# Substitutions in a helical minibinder against 2-dehydropantoate 2-reductase

A helical protein surface that mixes aliphatic side chains with amides and charges poses two demands at once. A binder must cover the nonpolar patches, and it must offer partners to any polar groups it takes away from water. The target here is 2-dehydropantoate 2-reductase from Candidatus Poseidoniales, possibly a single domain of the enzyme, and the binder is a three-helix protein of 75 residues. All structures and binding effects below are computed, and none has been measured.

Target sequence: MTSLVSALDNAGLSPTWTEDISRSIWQKLLINIAINPICAISGVRNGALLENDLWEQSQELLEESLSVARASGIDISNSEMQDLLIEVVDSTSENRCSMLQDLMAGRKTEIDSLCGYVIMMGEGLGIPTPLNSMLMALVKGVEMSSQRD

Starting binder: SEEREKILKEVEEILEELRPEFEEAERNGDVETLEEIVEVLEKLIVIASDDEELSDKALYFYQEVPIVIYKIKKQ

Predicted complex (target, then binder):
């Protein structure tokens, strides 16, 4: 075990360590879920997510995924996540998301770690995740097409 | 700062060391080791929180491991 890991084990980093980790992880996951699969399948830069049709789907996907987060005990509001998502999309509007870059390069994406994770959590909590399931299937379909070429 | 850069480099090194450990534990169905890896990854995400690329790398790895644990236990 490295010296950094030993120091973490011995002292802890902060008094809110466990609560901060769970919330921070979910916020980051929810932002990536709202952006990456939609932009990757559509082949667009992040800023295009603000177009009405894409935005509507992003919001529905965010809401589905947030319901799983809340059922798992995370205290995050819809408005808080919407504000954060808009901020991230605006600040990265000219970027191609990492998932789109992976597809363009013929690489496997992180879709299992994003949508797949929410699907798994929802299954354990008895919450349906049809949007995450559909997007994961579609991204995997694009992966299969890209990797053969 | 110089200290911050050194910490972030160590985070990256730990992530690289954890990958083969994860792969071996996955092959062996070693849930106990996988759970220990999850705990380390949780800490790394927080430590690297101000470096978006590195914290994303840690986050994606972190999310792979519970999926594997779930699949092992479902069998």
């Amino acid at each position: 075990m490295t010296s950094l890991v030993s120091a973490l084990d011995n002292a802890g980093l902060s008094p809110t360590w466990t609560e901060d980790i769970s919330r921070s992880i979910w916020q980051k996951l929810l932002i990536n879920i709202a952006i990456n699969p939609i932009c990757a399948i559509s082949g667009v830069r992040n800023g295009a997510l603000l177009e009405n049709d894409l935005w509507e789907q992003s919001q529905e996907l965010l809401e589905e995924s947030l319901s799983v987060a809340r059922a798992s005990g995370i205290d995050i509001s819809n408005s808080e996540m919407q504000d954060l998502l808009i901020e991230v999309v605006d600040s990265t509007s000219e970027n191609r998301c990492s998932m789109l870059q992976d597809l363009m390069a013929g690489r496997k994406t992180e879709i299992d770690s994003l949508c797949g994770y929410v699907i798994m959590m929802g299954e354990g909590l008895g919450i349906p995740t049809p949007l995450n399931s559909m997007l994961m299937a579609l991204v995997k379909g694009v992966e299969m097409s890209s990797q053969r070429d | 700062s110089e200290e911050r850069e050194k910490i972030l480099k160590e985070v990256e090194e730990i992530l690289e060391e954890l990958r083969p450990e994860f792969e071996e534990a996955e092959r062996n169905g070693d849930v106990e080791t996988l759970e220990e890896i999850v705990e380390v990854l949780e800490k790394l995400i927080v430590i690297a929180s101000d470096d978006e690329e590195l914290s994303d790398k840690a986050l994606y790895f972190y999310q792979e491991v519970p999926i594997v644990i779930y699949k092992i236990k479902k069998q």

Each variant is built on the incumbent, the best design so far, and compared with it. Substitutions always refer to the binder. The first incumbent is the starting design, which the model cannot place on the target with confidence.

## Binder helix 1 and the glutamates of helices 2 and 3

For this binder, E10G+I14L+E42N is predicted to be roughly binding-neutral. It removes a carboxylate from each of helices 1 and 2 and exchanges one branched aliphatic residue for another in helix 1. The placement remains uncertain, so no contacts can be assigned.

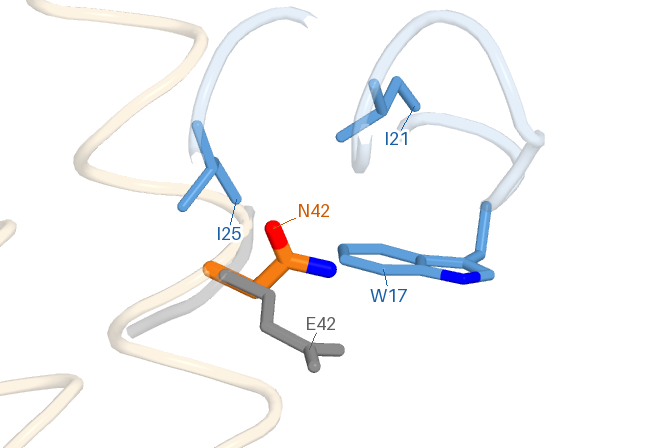
Close-up of E42N with target W17, I21 and I25, showing the old side chain in gray, the new one in orange and target residues in blue. In every panel, a dashed line is a polar contact in that particular model; the text counts only contacts that most of the models share.

The expectation is that E10L+E64Q+K74H leaves binding about unchanged. Position 10 becomes hydrophobic, while two charged residues of helix 3 give way to largely neutral polar ones. No reliable binding geometry emerges.

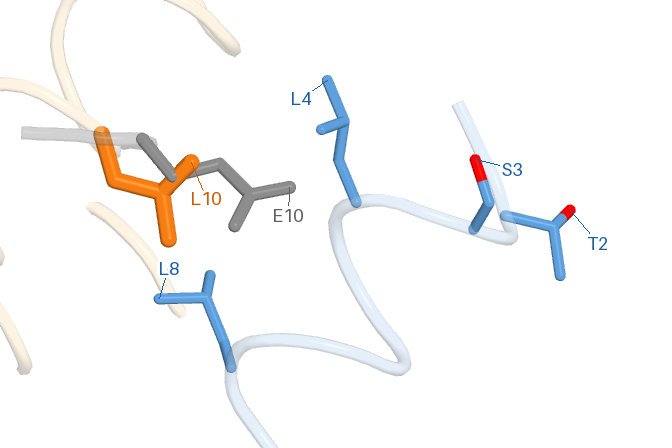
Close-up of E10L with target T2, S3, L4 and L8.

E64R yields a binder predicted to grip the target less firmly than the incumbent. The substitution reverses a charge on helix 3, but with neither design convincingly docked, contacts cannot explain the decline.

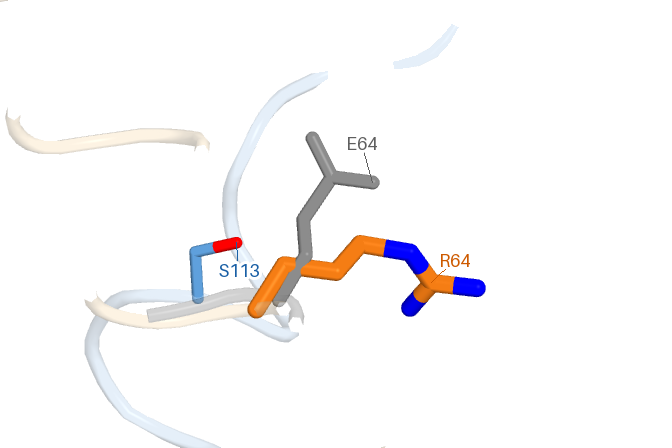
Close-up of E64R with target S113.

The I7F variant probably binds about as strongly as the incumbent, according to the model. An aromatic ring adds bulk near the start of helix 1 without settling the binder on the target.

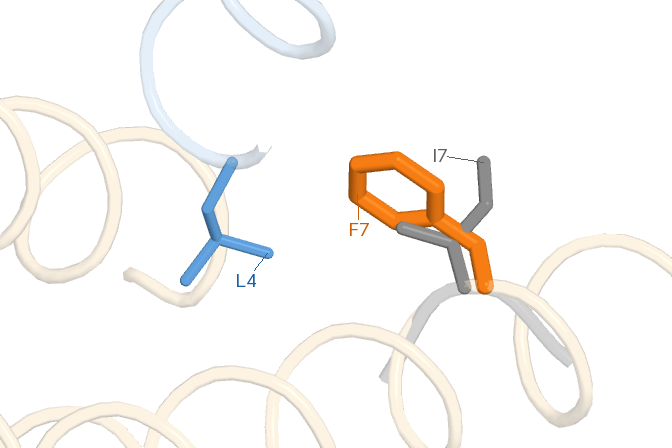
Close-up of I7F with target L4.

The E10D+E42D+E52H variant is judged worse than the incumbent in computed binding. It shortens acidic side chains in helices 1 and 2 and replaces one in helix 3 with histidine. Aspartate favors helices less than glutamate does, which might contribute, although there is no dependable structure of the complex to consult.

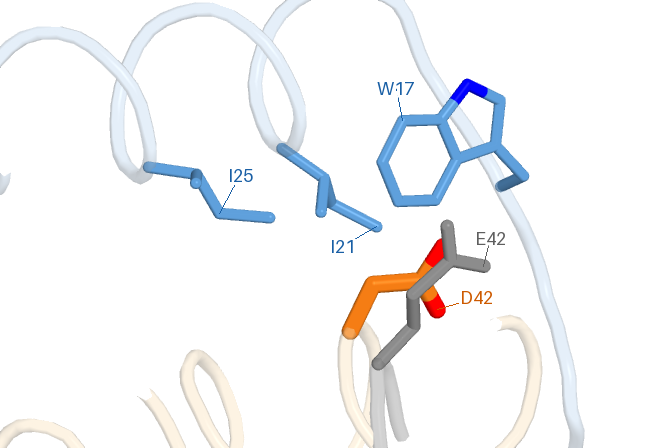
Close-up of E42D with target W17, I21 and I25.

Variant I7V behaves in the calculation as a binder equivalent to the incumbent. Trimming this side chain, like enlarging it, leaves the orientation unresolved.

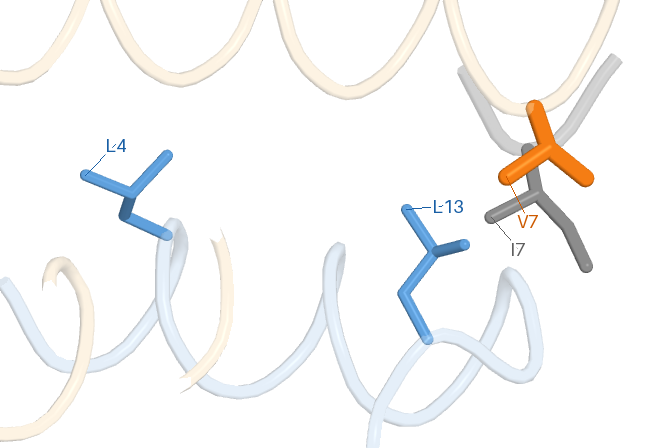
Close-up of I7V with target L4 and L13.

For this binder, E10Q is modelled as binding-neutral. The amide keeps the shape of glutamate without its charge, and the docking stays ambiguous. The charge at position 10 thus does not appear to be the limitation on its own.

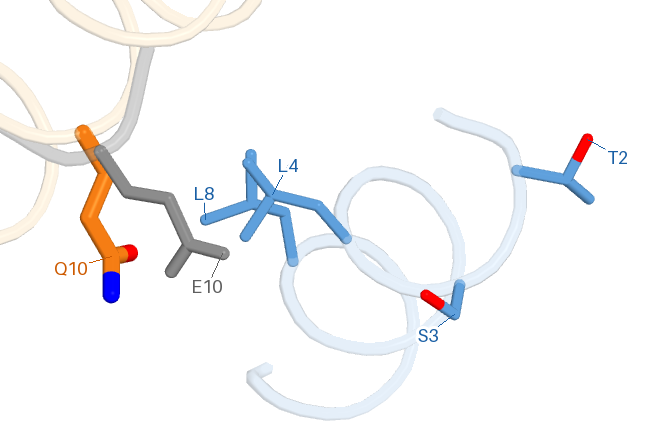
Close-up of E10Q with target T2, S3, L4 and L8.

## The binder's second and third helices

The prediction is that K43V+Q63Y+Y70M leaves binding much as it was. Helix 2 loses a lysine, while helix 3 gains a tyrosine at one position and loses one at another. The complex is still too uncertain to interpret.

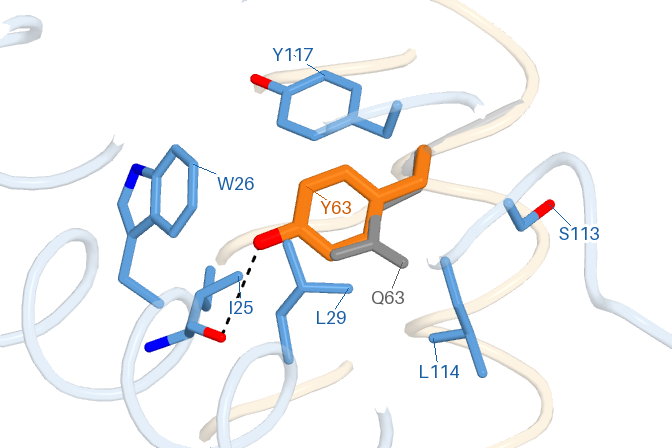
Close-up of Q63Y with target I25, W26, L29, S113, L114 and Y117.

E10T+V46N+Y60V yields a binder expected to hold the target about as firmly as the incumbent. It alters each helix, making position 46 polar and removing the ring at position 60. Because neither design has a defined interface, the tie says little about what these positions could contribute to one.

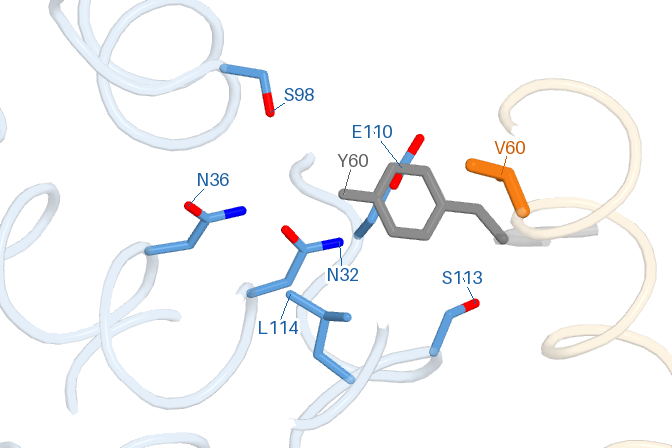
Close-up of Y60V with target N32, N36, S98, E110, S113 and L114.

The E36K+E42G+Y62H variant is predicted to bind far more strongly, and it becomes the incumbent. For the first time, the binder takes a definite place on the target. On helix 2, K36 packs against target M1, and G42 only grazes target I21 and I25. On helix 3, H62 rests against the same I25.

One plausible reading is that smaller residues at 42 and 62 let both helices approach these isoleucines, whose nonpolar surface would be a poor neighbor for a carboxylate. The earlier variant containing E42N also removes that charge, with no predicted gain, so size or the accompanying substitutions may matter. None of the three can be credited individually.

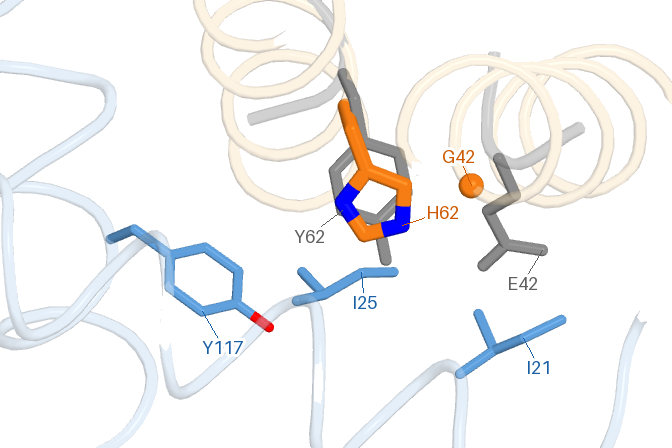
Close-up of E42G and Y62H with target I21, I25 and Y117.

The V40I variant is judged equivalent to the new incumbent in predicted binding. Valine at this helix 2 position makes no persistent target contact, whereas the longer isoleucine reaches target V5. Binder I47 meanwhile loses its packing against target L13, so one hydrophobic contact may simply offset another. V40 stays.

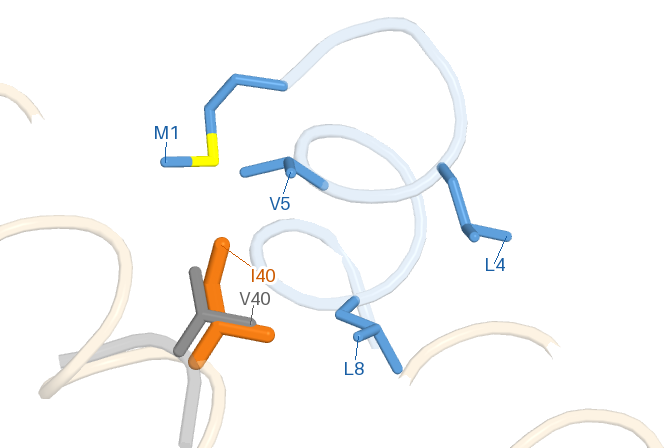
Close-up of V40I with target M1, L4, V5 and L8.

## Binder helix 3 along target K28, N32 and Y117

Variant P66E behaves as an improved binder in the model and is carried forward. Both proline and glutamate pack against target Y117, and the carboxylate acquires no salt bridge. Elsewhere, binder Y60 gains packing against target S113, while binder Q63 loses contact with target L29.

The benefit may lie in the backbone. Proline lacks an amide hydrogen and tends to kink a helix, so replacing it could let helix 3 lie more evenly along the target.

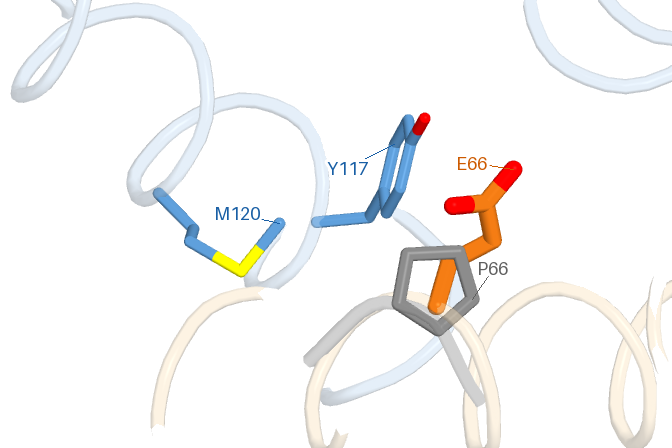
Close-up of P66E with target Y117 and M120.

For this binder, I47M+Y60H+Y70F is predicted to hinder binding, and it is set aside. Two of the substitutions extend nonpolar contact. On helix 2, M47 packs against target L8, which isoleucine only brushes. On helix 3, F70 keeps the tyrosine's contact with target M120 and adds G124.

The visible loss is at position 60. Tyrosine there hydrogen-bonds to target N32, makes a backbone hydrogen bond with target S113, and packs against target E110, S113 and L114. Histidine retains only the E110 contact. Its shorter reach is the likeliest cause of the decline, although Y60H is not tested alone.

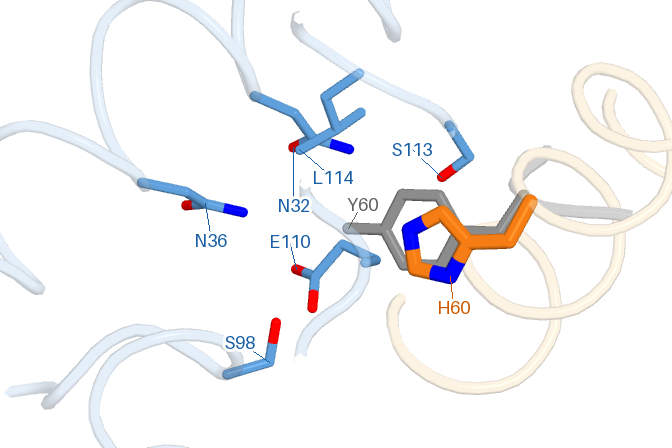
Close-up of Y60H with target N32, N36, S98, E110, S113 and L114.

The prediction is that S49M+Q63L+E64R strengthens binding, making this variant the incumbent. In the loop between helices 2 and 3, M49 packs against target K28, where serine has no lasting contact. L63 keeps the glutamine's contacts with target S113 and Y117 and adds L29. Methionine suits the hydrocarbon stem of a lysine, and leucine suits a patch bounded by another leucine and an aromatic ring, so both could contribute.

R64, like the glutamate before it, scarcely meets target S113. Given its unfavorable prediction in the starting design, its presence here is no evidence that it helps. Binder Y60 also gains a hydrogen bond to target N36 and gives up the backbone bond with S113, while binder E39 comes close to the like-charged target D9.

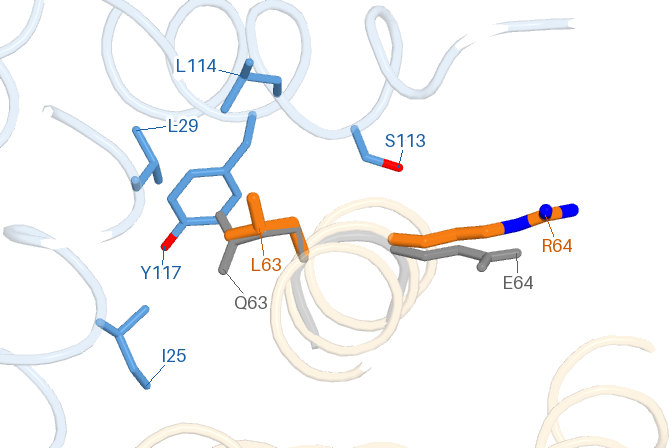
Close-up of Q63L and E64R with target I25, L29, S113, L114 and Y117.

D56N+L63E+E66D yields a binder predicted to grip the target far less firmly, and the incumbent stands. All three positions lie on helix 3. D56 forms a salt bridge with target K28 and a hydrogen bond with target N32; asparagine hydrogen-bonds to both but cannot pair charges. E63 loses the contact with target L29 and puts a carboxylate against target S113 and Y117. D66 still packs against Y117 and adds a hydrogen bond to it.

The new hydrogen bonds apparently cannot repay a lost ion pair and a charge placed in a largely nonpolar patch. Aspartate at 66 may also weaken the helix, and the three effects cannot be separated.

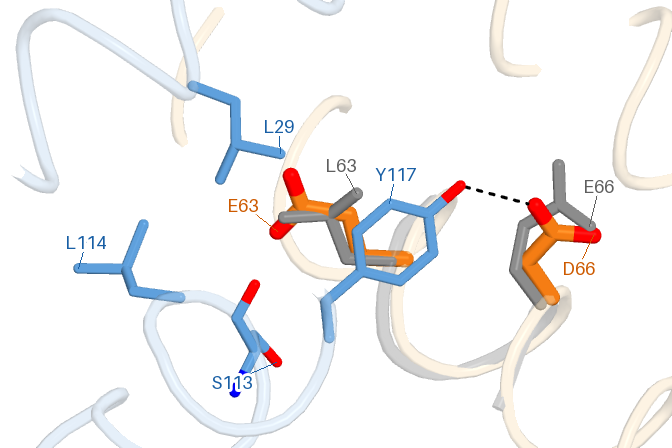
Close-up of L63E and E66D with target L29, S113, L114 and Y117.

## Binder side chains near target K28 and D9

The E52T variant is computed to bind about as strongly as the incumbent and is not kept. Near the start of helix 3, glutamate makes only glancing contact with target K28 and T92, and threonine keeps just the touch on K28. Binder E21 newly packs against target M1. Unlike D56, E52 forms no salt bridge with K28, which may explain why its charge seems dispensable.

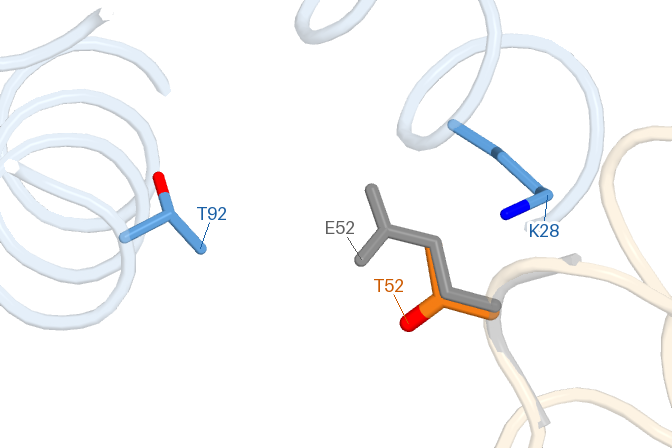
Close-up of E52T with target K28 and T92.

The K43L variant is judged equivalent to the incumbent in modelled binding, so K43 remains. This helix 2 lysine forms a salt bridge with target D9, hydrogen-bonds to the backbone of target L8 and D9, and packs against both. Leucine gives up the polar bonds and instead packs against target L8, W17 and I21. The close approach of binder E39 to target D9 also disappears. Added nonpolar contact and relief of that repulsion plausibly balance the lost bonds.

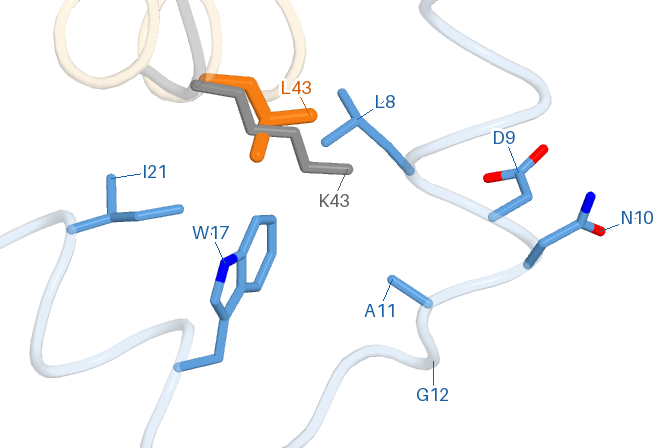
Close-up of K43L with target L8, D9, N10, A11, G12, W17 and I21.

## The interface as a whole

The best design carries E36K+E42G+S49M+Y62H+Q63L+E64R+P66E. It is predicted to bind far better than the starting design, and its interface is modelled with confidence.

Final binder: SEEREKILKEVEEILEELRPEFEEAERNGDVETLEKIVEVLGKLIVIAMDDEELSDKALYFHLRVEIVIYKIKKQ

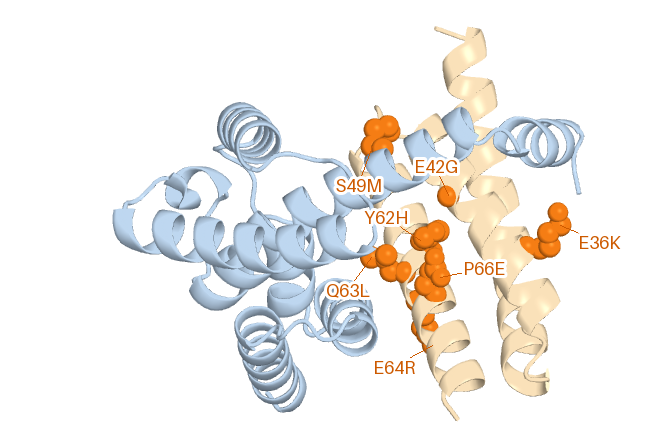
The final complex, with the target in pale blue, the binder in pale orange and side chains that differ from the start as orange spheres.

The predictions favor a proline-free helix 3 that alternates polar anchors with nonpolar packing. An acid at binder position 56 pairs with target K28, which binder M49, S55 and L59 also surround. Tyrosine at 60 reaches target N32 and N36 while covering E110, S113 and L114. Leucine at 63 meets target L29 and Y117, and binder E66 and I67 continue the packing along Y117. At the helix end, binder Y70 lies against target M120, and Y70 and K74 both engage target E123, although their individual value is untested.

Around target I21 and I25, the favored arrangement has glycine at binder position 42 and histidine at 62, introduced together with K36 and flanked by the aliphatic I45 and V46. Binder I14 and I47 cover target L4 and L8. Position 43 accepts either lysine for target D9 or leucine for the neighboring hydrophobic patch, and positions 40 and 52 tolerate the substitutions tried.

The predictions argue most directly against proline at 66. With less certainty, because these changes come in groups, they also disfavor a shorter ring at 60, loss of the charge at 56 and a carboxylate at 63.